User: The target is a DUF3313 domain-containing protein from Vibrio: MLRSLLICTCILFFAGCSSHSMYNYYVEPVPITKGVTKYKLGTVKVNLTLGHGAIEGDETFASEEVLNQEFFDDIQKYMQEQGILAASENQESPTVDITIDYKRTFNIGGKALRKPEISHHVVVSQNGKKLADFGMSHYTTKYAYFEEAAVDFKILSFLWDEKDEPKDVDLASQLMIKELAGLGK
The starting design is a 66-residue minibinder: QLFEVLSPEERRERARELYARIEALEREVREAGESSDPEDQEFYAERLEEVINVKNQVRAYLEANQ

Co-folded model of the target and the binder:
Amino acid sequence: MLRSLLICTCILFFAGCSSHSMYNYYVEPVPITKGVTKYKLGTVKVNLTLGHGAIEGDETFASEEVLNQEFFDDIQKYMQEQGILAASENQESPTVDITIDYKRTFNIGGKALRKPEISHHVVVSQNGKKLADFGMSHYTTKYAYFEEAAVDFKILSFLWDEKDEPKDVDLASQLMIKELAGLGK
Amino acid sequence: QLFEVLSPEERRERARELYARIEALEREVREAGESSDPEDQEFYAERLEEVINVKNQVRAYLEANQ
């Protein structure tokens, strides 16, 4: 009971986690020091689901494998930009593993997209121990106010498509790593 | 592609350009609805409402960022 209340309080201090998900759970953030701890990037696993309206046999959109590579590259990029990426051979850094459930959502006719539905789950571990466990469920991409309107316009015009999907991947990756970079004290 | 970091002036110019494009889309959707078969009229009415909502968002941005 008291331990659960403390966990909820900590979640409130991680704005990104508390604003979007009821599945945030932290085992113990030690030894995680905000702004100092670096992480080895472990597994990034994308589970692609096609929403209603997908055209059977259509190969226009990125495969699950391509989408996985896009997420991996963007996650690595943002970890490096945030200064939290450790070299893969570092024996003292914890490892972060990320699972992403990505539902591709189609516009009428199946040739253009709407925003995806995304869930992600991030696990930080070291020496067989789970140090952090958080995520967000059933969310979609939210751009800055003006840019959000530009995205909405493209969706309404049937112009949000396979060439724009990488922007949704990039924004979701940025969110995940902003949450990761905010861990600890 | 990622959205670029824009100066306030660049954001306003991009927003004005977007507003004009939304007005064009609004006109196209309204005209399509007026010439549509009866079974399609609800679709065009709903689409028109969505376009107007996006137009109002951009107008609010422009008014707040003169």
């Amino acid at each position: 009971m008291l331990r659960s209340l403390l966990i909820c309080t900590c979640i409130l201090f991680f704005a990104g986690c508390s604003s979007h998900s009821m599945y945030n759970y932290y085992v113990e953030p030690v030894p995680i020091t905000k702004g100092v701890t670096k992480y080895k990037l472990g597994t990034v696993k994308v589970n692609l689901t096609l929403g209603h309206g997908a055209i059977e046999g259509d190969e226009t959109f990125a495969s699950e494998e391509v989408l996985n590579q896009e997420f991996f590259d963007d996650i690595q990029k943002y970890m490096q930009e945030q200064g939290i990426l450790a070299a893969s051979e570092n024996q003292e850094s914890p490892t972060v593993d990320i699972t992403i459930d990505y539902k591709r959502t189609f516009n009428i006719g199946g040739k253009a997209l709407r925003k995806p539905e995304i869930s992600h789950h991030v696990v930080v571990s070291q020496n067989g121990k789970k140090l952090a466990d958080f995520g967000m469920s059933h969310y979609t991409t939210k751009y800055a106010y003006f840019e959000e309107a530009a995205v909405d316009f493209k969706i309404l015009s049937f112009l949000w498509d396979e060439k724009d999907e990488p922007k949704d991947v990039d924004l979701a990756s940025q969110l995940m790593i902003k949450e990761l970079a905010g861990l600890g004290k | 592609q990622l959205f670029e970091v824009l100066s306030p002036e660049e954001r306003r110019e991009r927003a004005r350009e977007l507003y004009a494009r939304i007005e064009a889309l609004e006109r196209e959707v309204r005209e399509a609805g007026e010439s549509s078969d009866p079974e399609d009229q609800e679709f065009y009415a709903e689409r028109l409402e969505e376009v107007i909502n996006v137009k109002n968002q951009v107008r609010a941005y422009l008014e707040a960022n003169q």
How does it sit on the target?

Reply: The prediction finds no reliable placement for it. All structures and binding effects here are computed, not measured. Residues numbered up to 66 are the binder's, and higher numbers are the target's. Each design is compared with the template, the best one so far.

User: V54 and A60, in the binder's second helix, have no defined contacts. Is V54→K + A60→Y a stronger or weaker binder?

Reply: Weaker, by prediction. It also lacks a settled pose, so contacts cannot explain the drop.

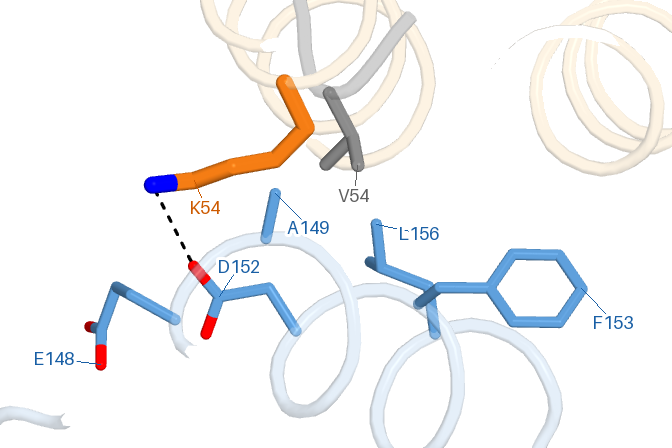
V54→K near target A149, D152 and F153, with the old side chain gray, the new one orange and target residues blue. Only one of the repeated predictions is pictured each time, with dashes for its possible hydrogen bonds; the text counts only contacts that most of the models share.

User: How does Q1→E, at the binder's equally unplaced N-terminus, change affinity?

Reply: It probably leaves it unchanged. The added negative charge brings no dependable pose, and the template stays.

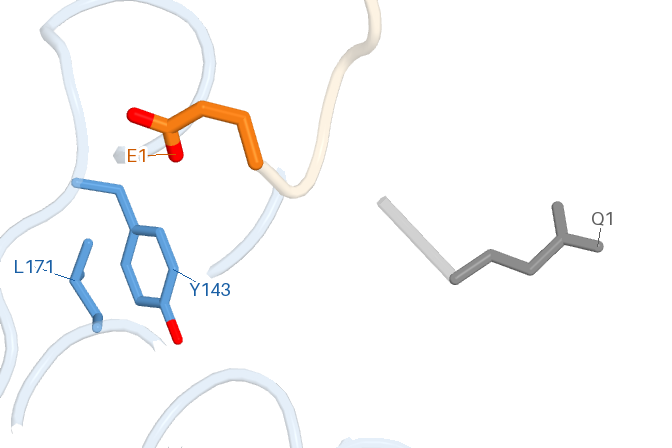
Q1→E near target Y143 and L171, with the old binder laid onto the new pose.

User: L25, in the first helix, has no assigned partner either. Should I expect L25→Y to leave binding intact, or change it?

Reply: Change it, for the better, in the prediction. A pose emerges, with Y25 against F153 and hydrogen-bonded to the L156 backbone. Tyrosine offers both a ring and a hydroxyl, which may anchor the helix. This becomes the template.

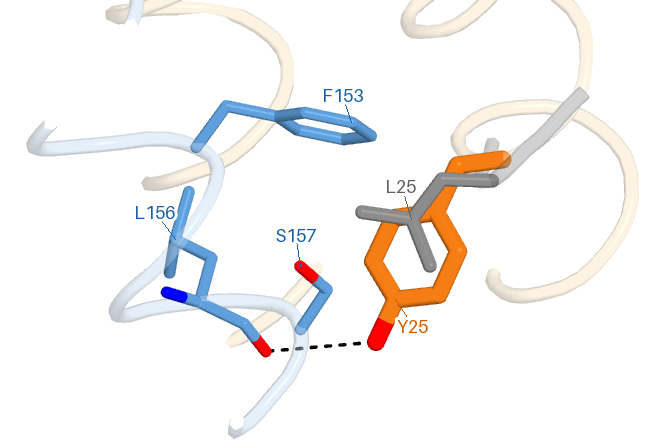
L25→Y with target F153, L156 and S157.

User: V58, in the second helix, just grazes A149. Is V58→F likely to be harmful?

Reply: Yes, likely very harmful. The modelled pose dissolves, perhaps because a bulky ring cannot fit so close to the target's helix.

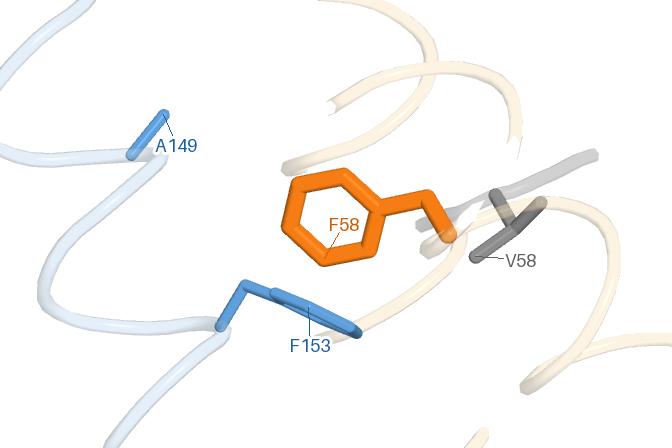
V58→F with target A149 and F153.

User: L18, in the first helix, rests on F146, A150 and F153. R47, in the second, touches F158 and hydrogen-bonds to the L156 backbone. Say we engineered L18→I + R47→Y. Gain, loss, or no real change?

Reply: A predicted loss, with no clear pose. Isoleucine's branching may spoil the fit of L18, or tyrosine may not suit position 47; the pair cannot be separated.

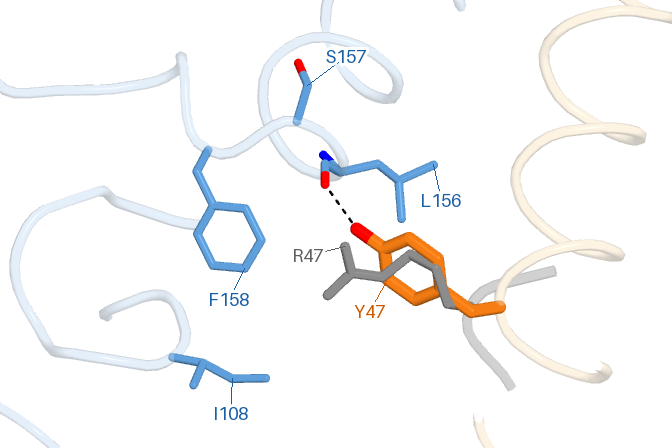
R47→Y with target I108, L156 and F158.

User: Is R47→Q alone, at that same contact with L156 and F158, stronger or weaker?

Reply: Predicted stronger, and it becomes the template. Q47 keeps the backbone hydrogen bond but leaves F158. A shorter, neutral donor may sit more comfortably beside this hydrophobic patch.

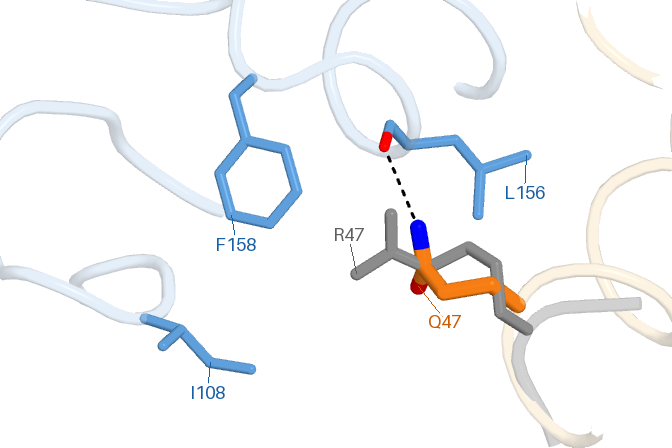
R47→Q with target I108, L156 and F158.

User: L2, in the N-terminal loop, lies against Y143, K167 and L171, and A15, in the first helix, against F146. How does L2→I + A15→F change affinity?

Reply: It probably lowers it sharply, and the pose is no longer defined. Phenylalanine may crowd F146 where alanine fitted, though I2 could also be responsible.

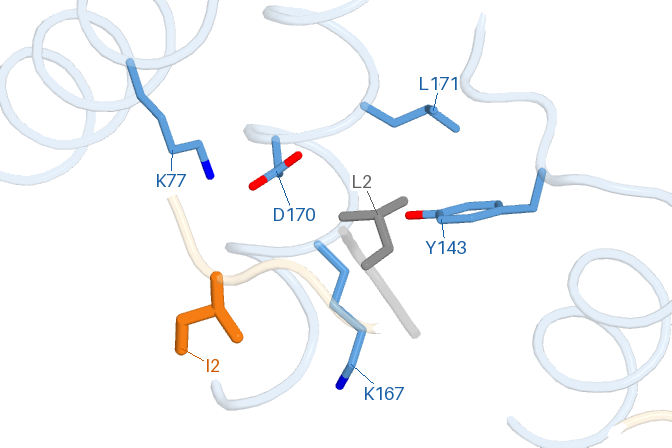
L2→I near target Y143, K167 and L171, with the variant laid onto the earlier pose.

User: The neighboring F3 nestles against Y143, E147 and V151. Should I expect L2→I + F3→W to leave binding intact?

Reply: Expect a large change for the worse. I2 has no lasting contact, W3 shifts to F146, E147 and A150, and binder R11 loses F146. The loop seems to be displaced. Both designs with I2 fare badly, but neither isolates it.

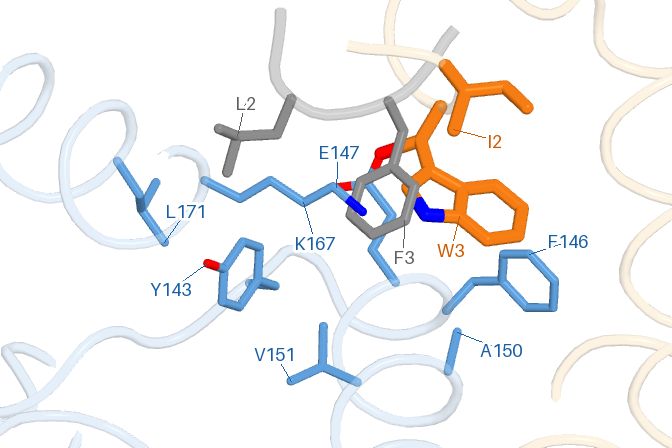
L2→I + F3→W with target Y143, F146, E147 and V151.

User: In the second helix, V51 contacts L156 and V54 contacts A149. Is V51→D + V54→L likely to be harmful?

Reply: No, likely beneficial, and both edits enter the template. L54 reaches A149, D152 and F153, while D51 only brushes F153 and L156. Y25 and Q47 now also press against L156. Leucine's longer reach plausibly fills a gap, but either edit could supply the gain.

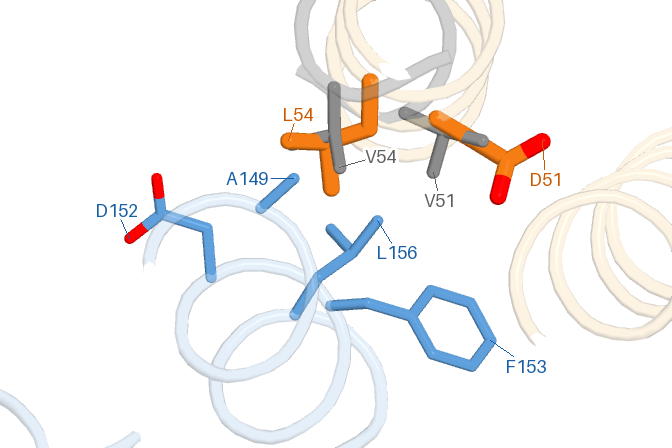
V51→D + V54→L with target A149, D152, F153 and L156.

User: R21, in the first helix, leans on F153, and Y61, in the second, on Y145 and F146. With R21→K + Y61→W, is there a gain, a loss, or no real change?

Reply: A large predicted loss. K21 still meets F153, but W61 retains only F146, and Q47 no longer nestles against L156. Lysine lacks arginine's flat guanidinium group, which can stack on rings, though this design cannot assign blame.

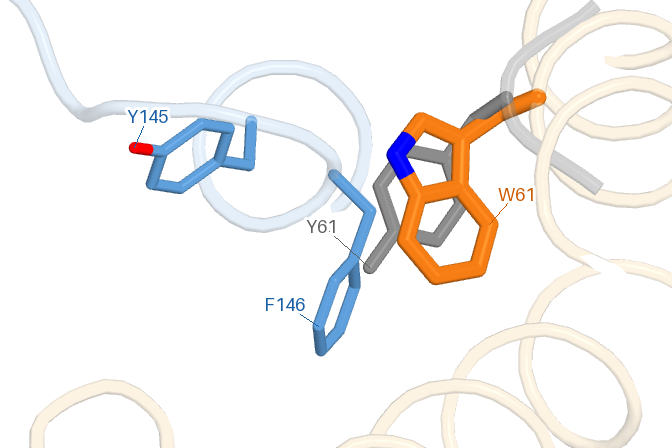
Y61→W with target Y145 and F146.

User: Q57, in the second helix, has only a glancing contact with A149. Is Q57→G stronger or weaker?

Reply: Much weaker in the prediction, with no settled pose. So light a contact hardly explains that; glycine may instead destabilize the helix carrying L54 and Y61.

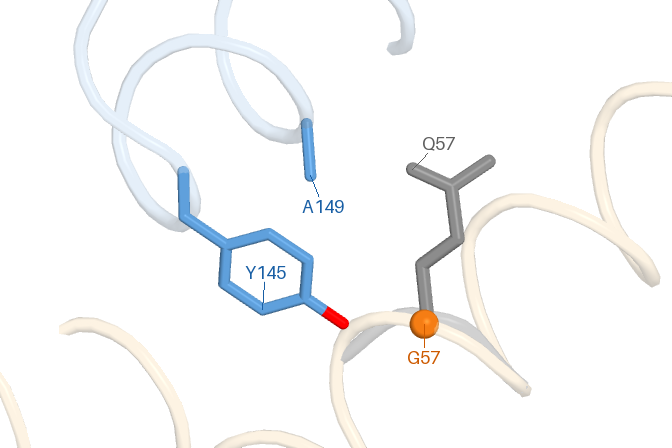
Q57→G near target Y145 and A149, with the variant laid onto the earlier pose.

User: E50, in the second helix, sits against L156, and R21 against F153. How does R21→K + E50→K change affinity?

Reply: It probably lowers it greatly, leaving no reliable placement. K21 again appears in a poor design, but reversing the charge at position 50 could matter as much.

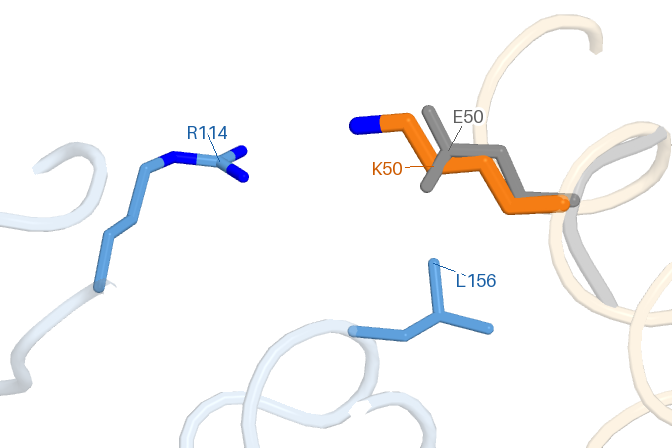
E50→K near target R114 and L156, with the variant laid onto the earlier pose.

User: Should I expect E50→M alone, at that L156 contact, to leave binding intact?

Reply: Yes, the prediction leaves it about intact. M50 still meets L156, while binder F43 loses I108. The negative charge appears dispensable, but a greasier side chain adds nothing, so the template keeps E50.

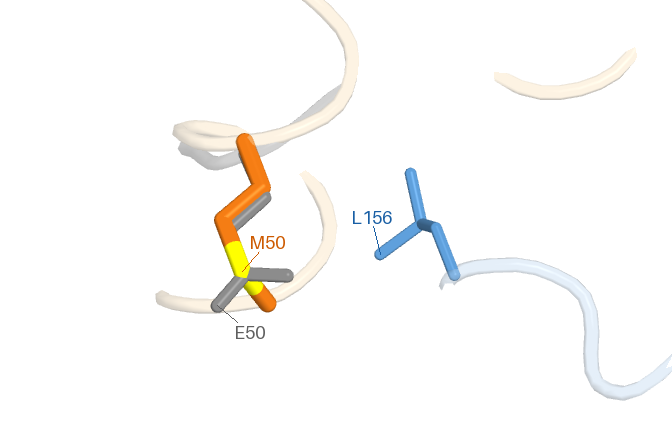
E50→M with target L156.

User: L2 now touches K167, R14 in the first helix touches F146, and Y61 touches Y145 and F146. Is L2→S + R14→E + Y61→W likely to be harmful?

Reply: No, likely beneficial, and all three carry forward. S2 and Q1 hydrogen-bond through their backbones to D170, and F3 gains K167. E14 stays on F146, and W61 holds both rings. A small serine may let the loop settle closer, though no edit is isolated. Tryptophan at 61 is evidently tolerated here, which adds to the suspicion of K21.

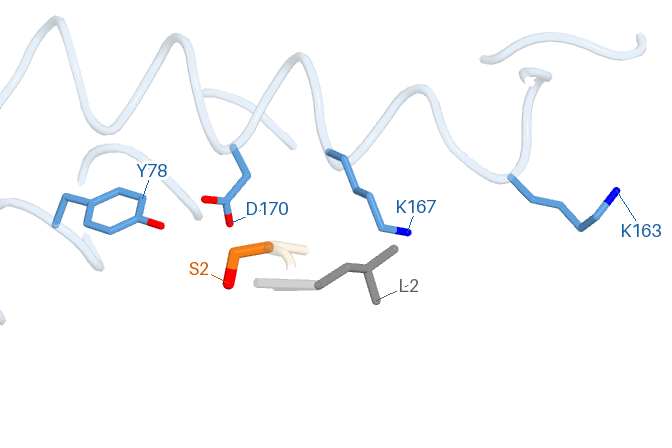
L2→S with target Y78, K163, K167 and D170.

User: Say we engineered R21→W, replacing the arginine on F153. Gain, loss, or no real change?

Reply: A large computed loss, and the pose goes with it. Tryptophan may be too bulky and rigid here. Given the lysine designs too, the site may need arginine's combination of a flexible stem and a flat tip.

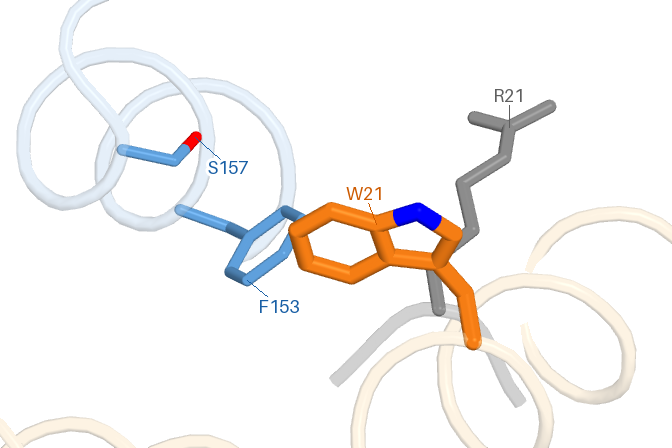
R21→W near target F153 and S157, with the variant laid onto the earlier pose.

User: D51 only skims F153 and L156. Is D51→E stronger or weaker?

Reply: Predicted to be far weaker. E51 contacts both more fully, but Y25 loses L156 and Q47 loses its backbone hydrogen bond. The extra methylene probably pushes a charge into space those neighbors need.

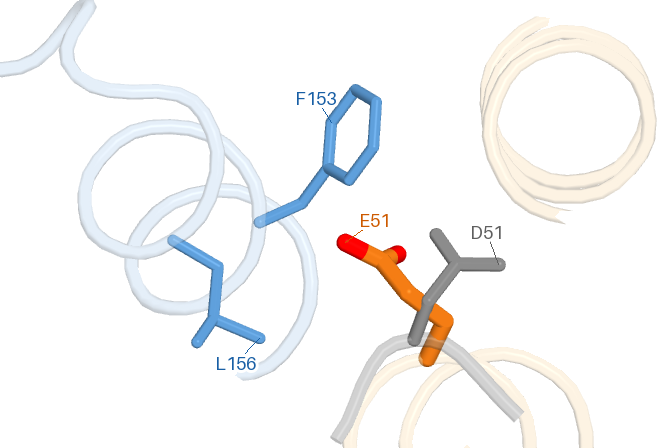
D51→E with target F153 and L156.

User: Which design is best overall?

Reply: The one carrying L2→S + R14→E + L25→Y + R47→Q + V51→D + V54→L + Y61→W. It has a confident modelled interface and is predicted to bind far better than the start.
Its sequence is: QSFEVLSPEERREEARELYARIEAYEREVREAGESSDPEDQEFYAEQLEEDINLKNQVRAWLEANQ

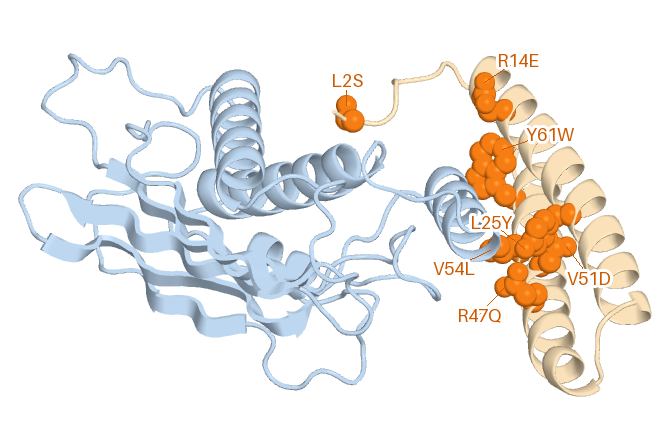
The final complex, with the target pale blue, the binder pale orange and the changed side chains as orange spheres.

User: What does this target want from a binder?

Reply: The predictions favor covering its hydrophobic helical face, from Y145 and F146 through A149, A150 and F153 to L156. Leucines at binder positions 18 and 54 fill the middle, and R21, I22 and Y25 surround F153. At one end, E14, a small A15 and an aromatic residue at 61 meet F146, while Q57 hydrogen-bonds to Y145.

At the other end, they favor tyrosine at 25, glutamine at 47 to bond with the L156 backbone, and glutamate or methionine at 50, with F43 lying on I108 and F158. In the N-terminal loop, F3 lies against Y143, E147, V151 and K167, while the backbones of Q1 and S2 engage D170.

They disfavor bulky rings at 21 and 58, glycine at 57, and lengthening aspartate to glutamate at 51. Isoleucine at 2 and lysine at 21 are suspect, though seen only alongside other edits. Extra contact at one position is a poor trade when it dislodges the neighbors.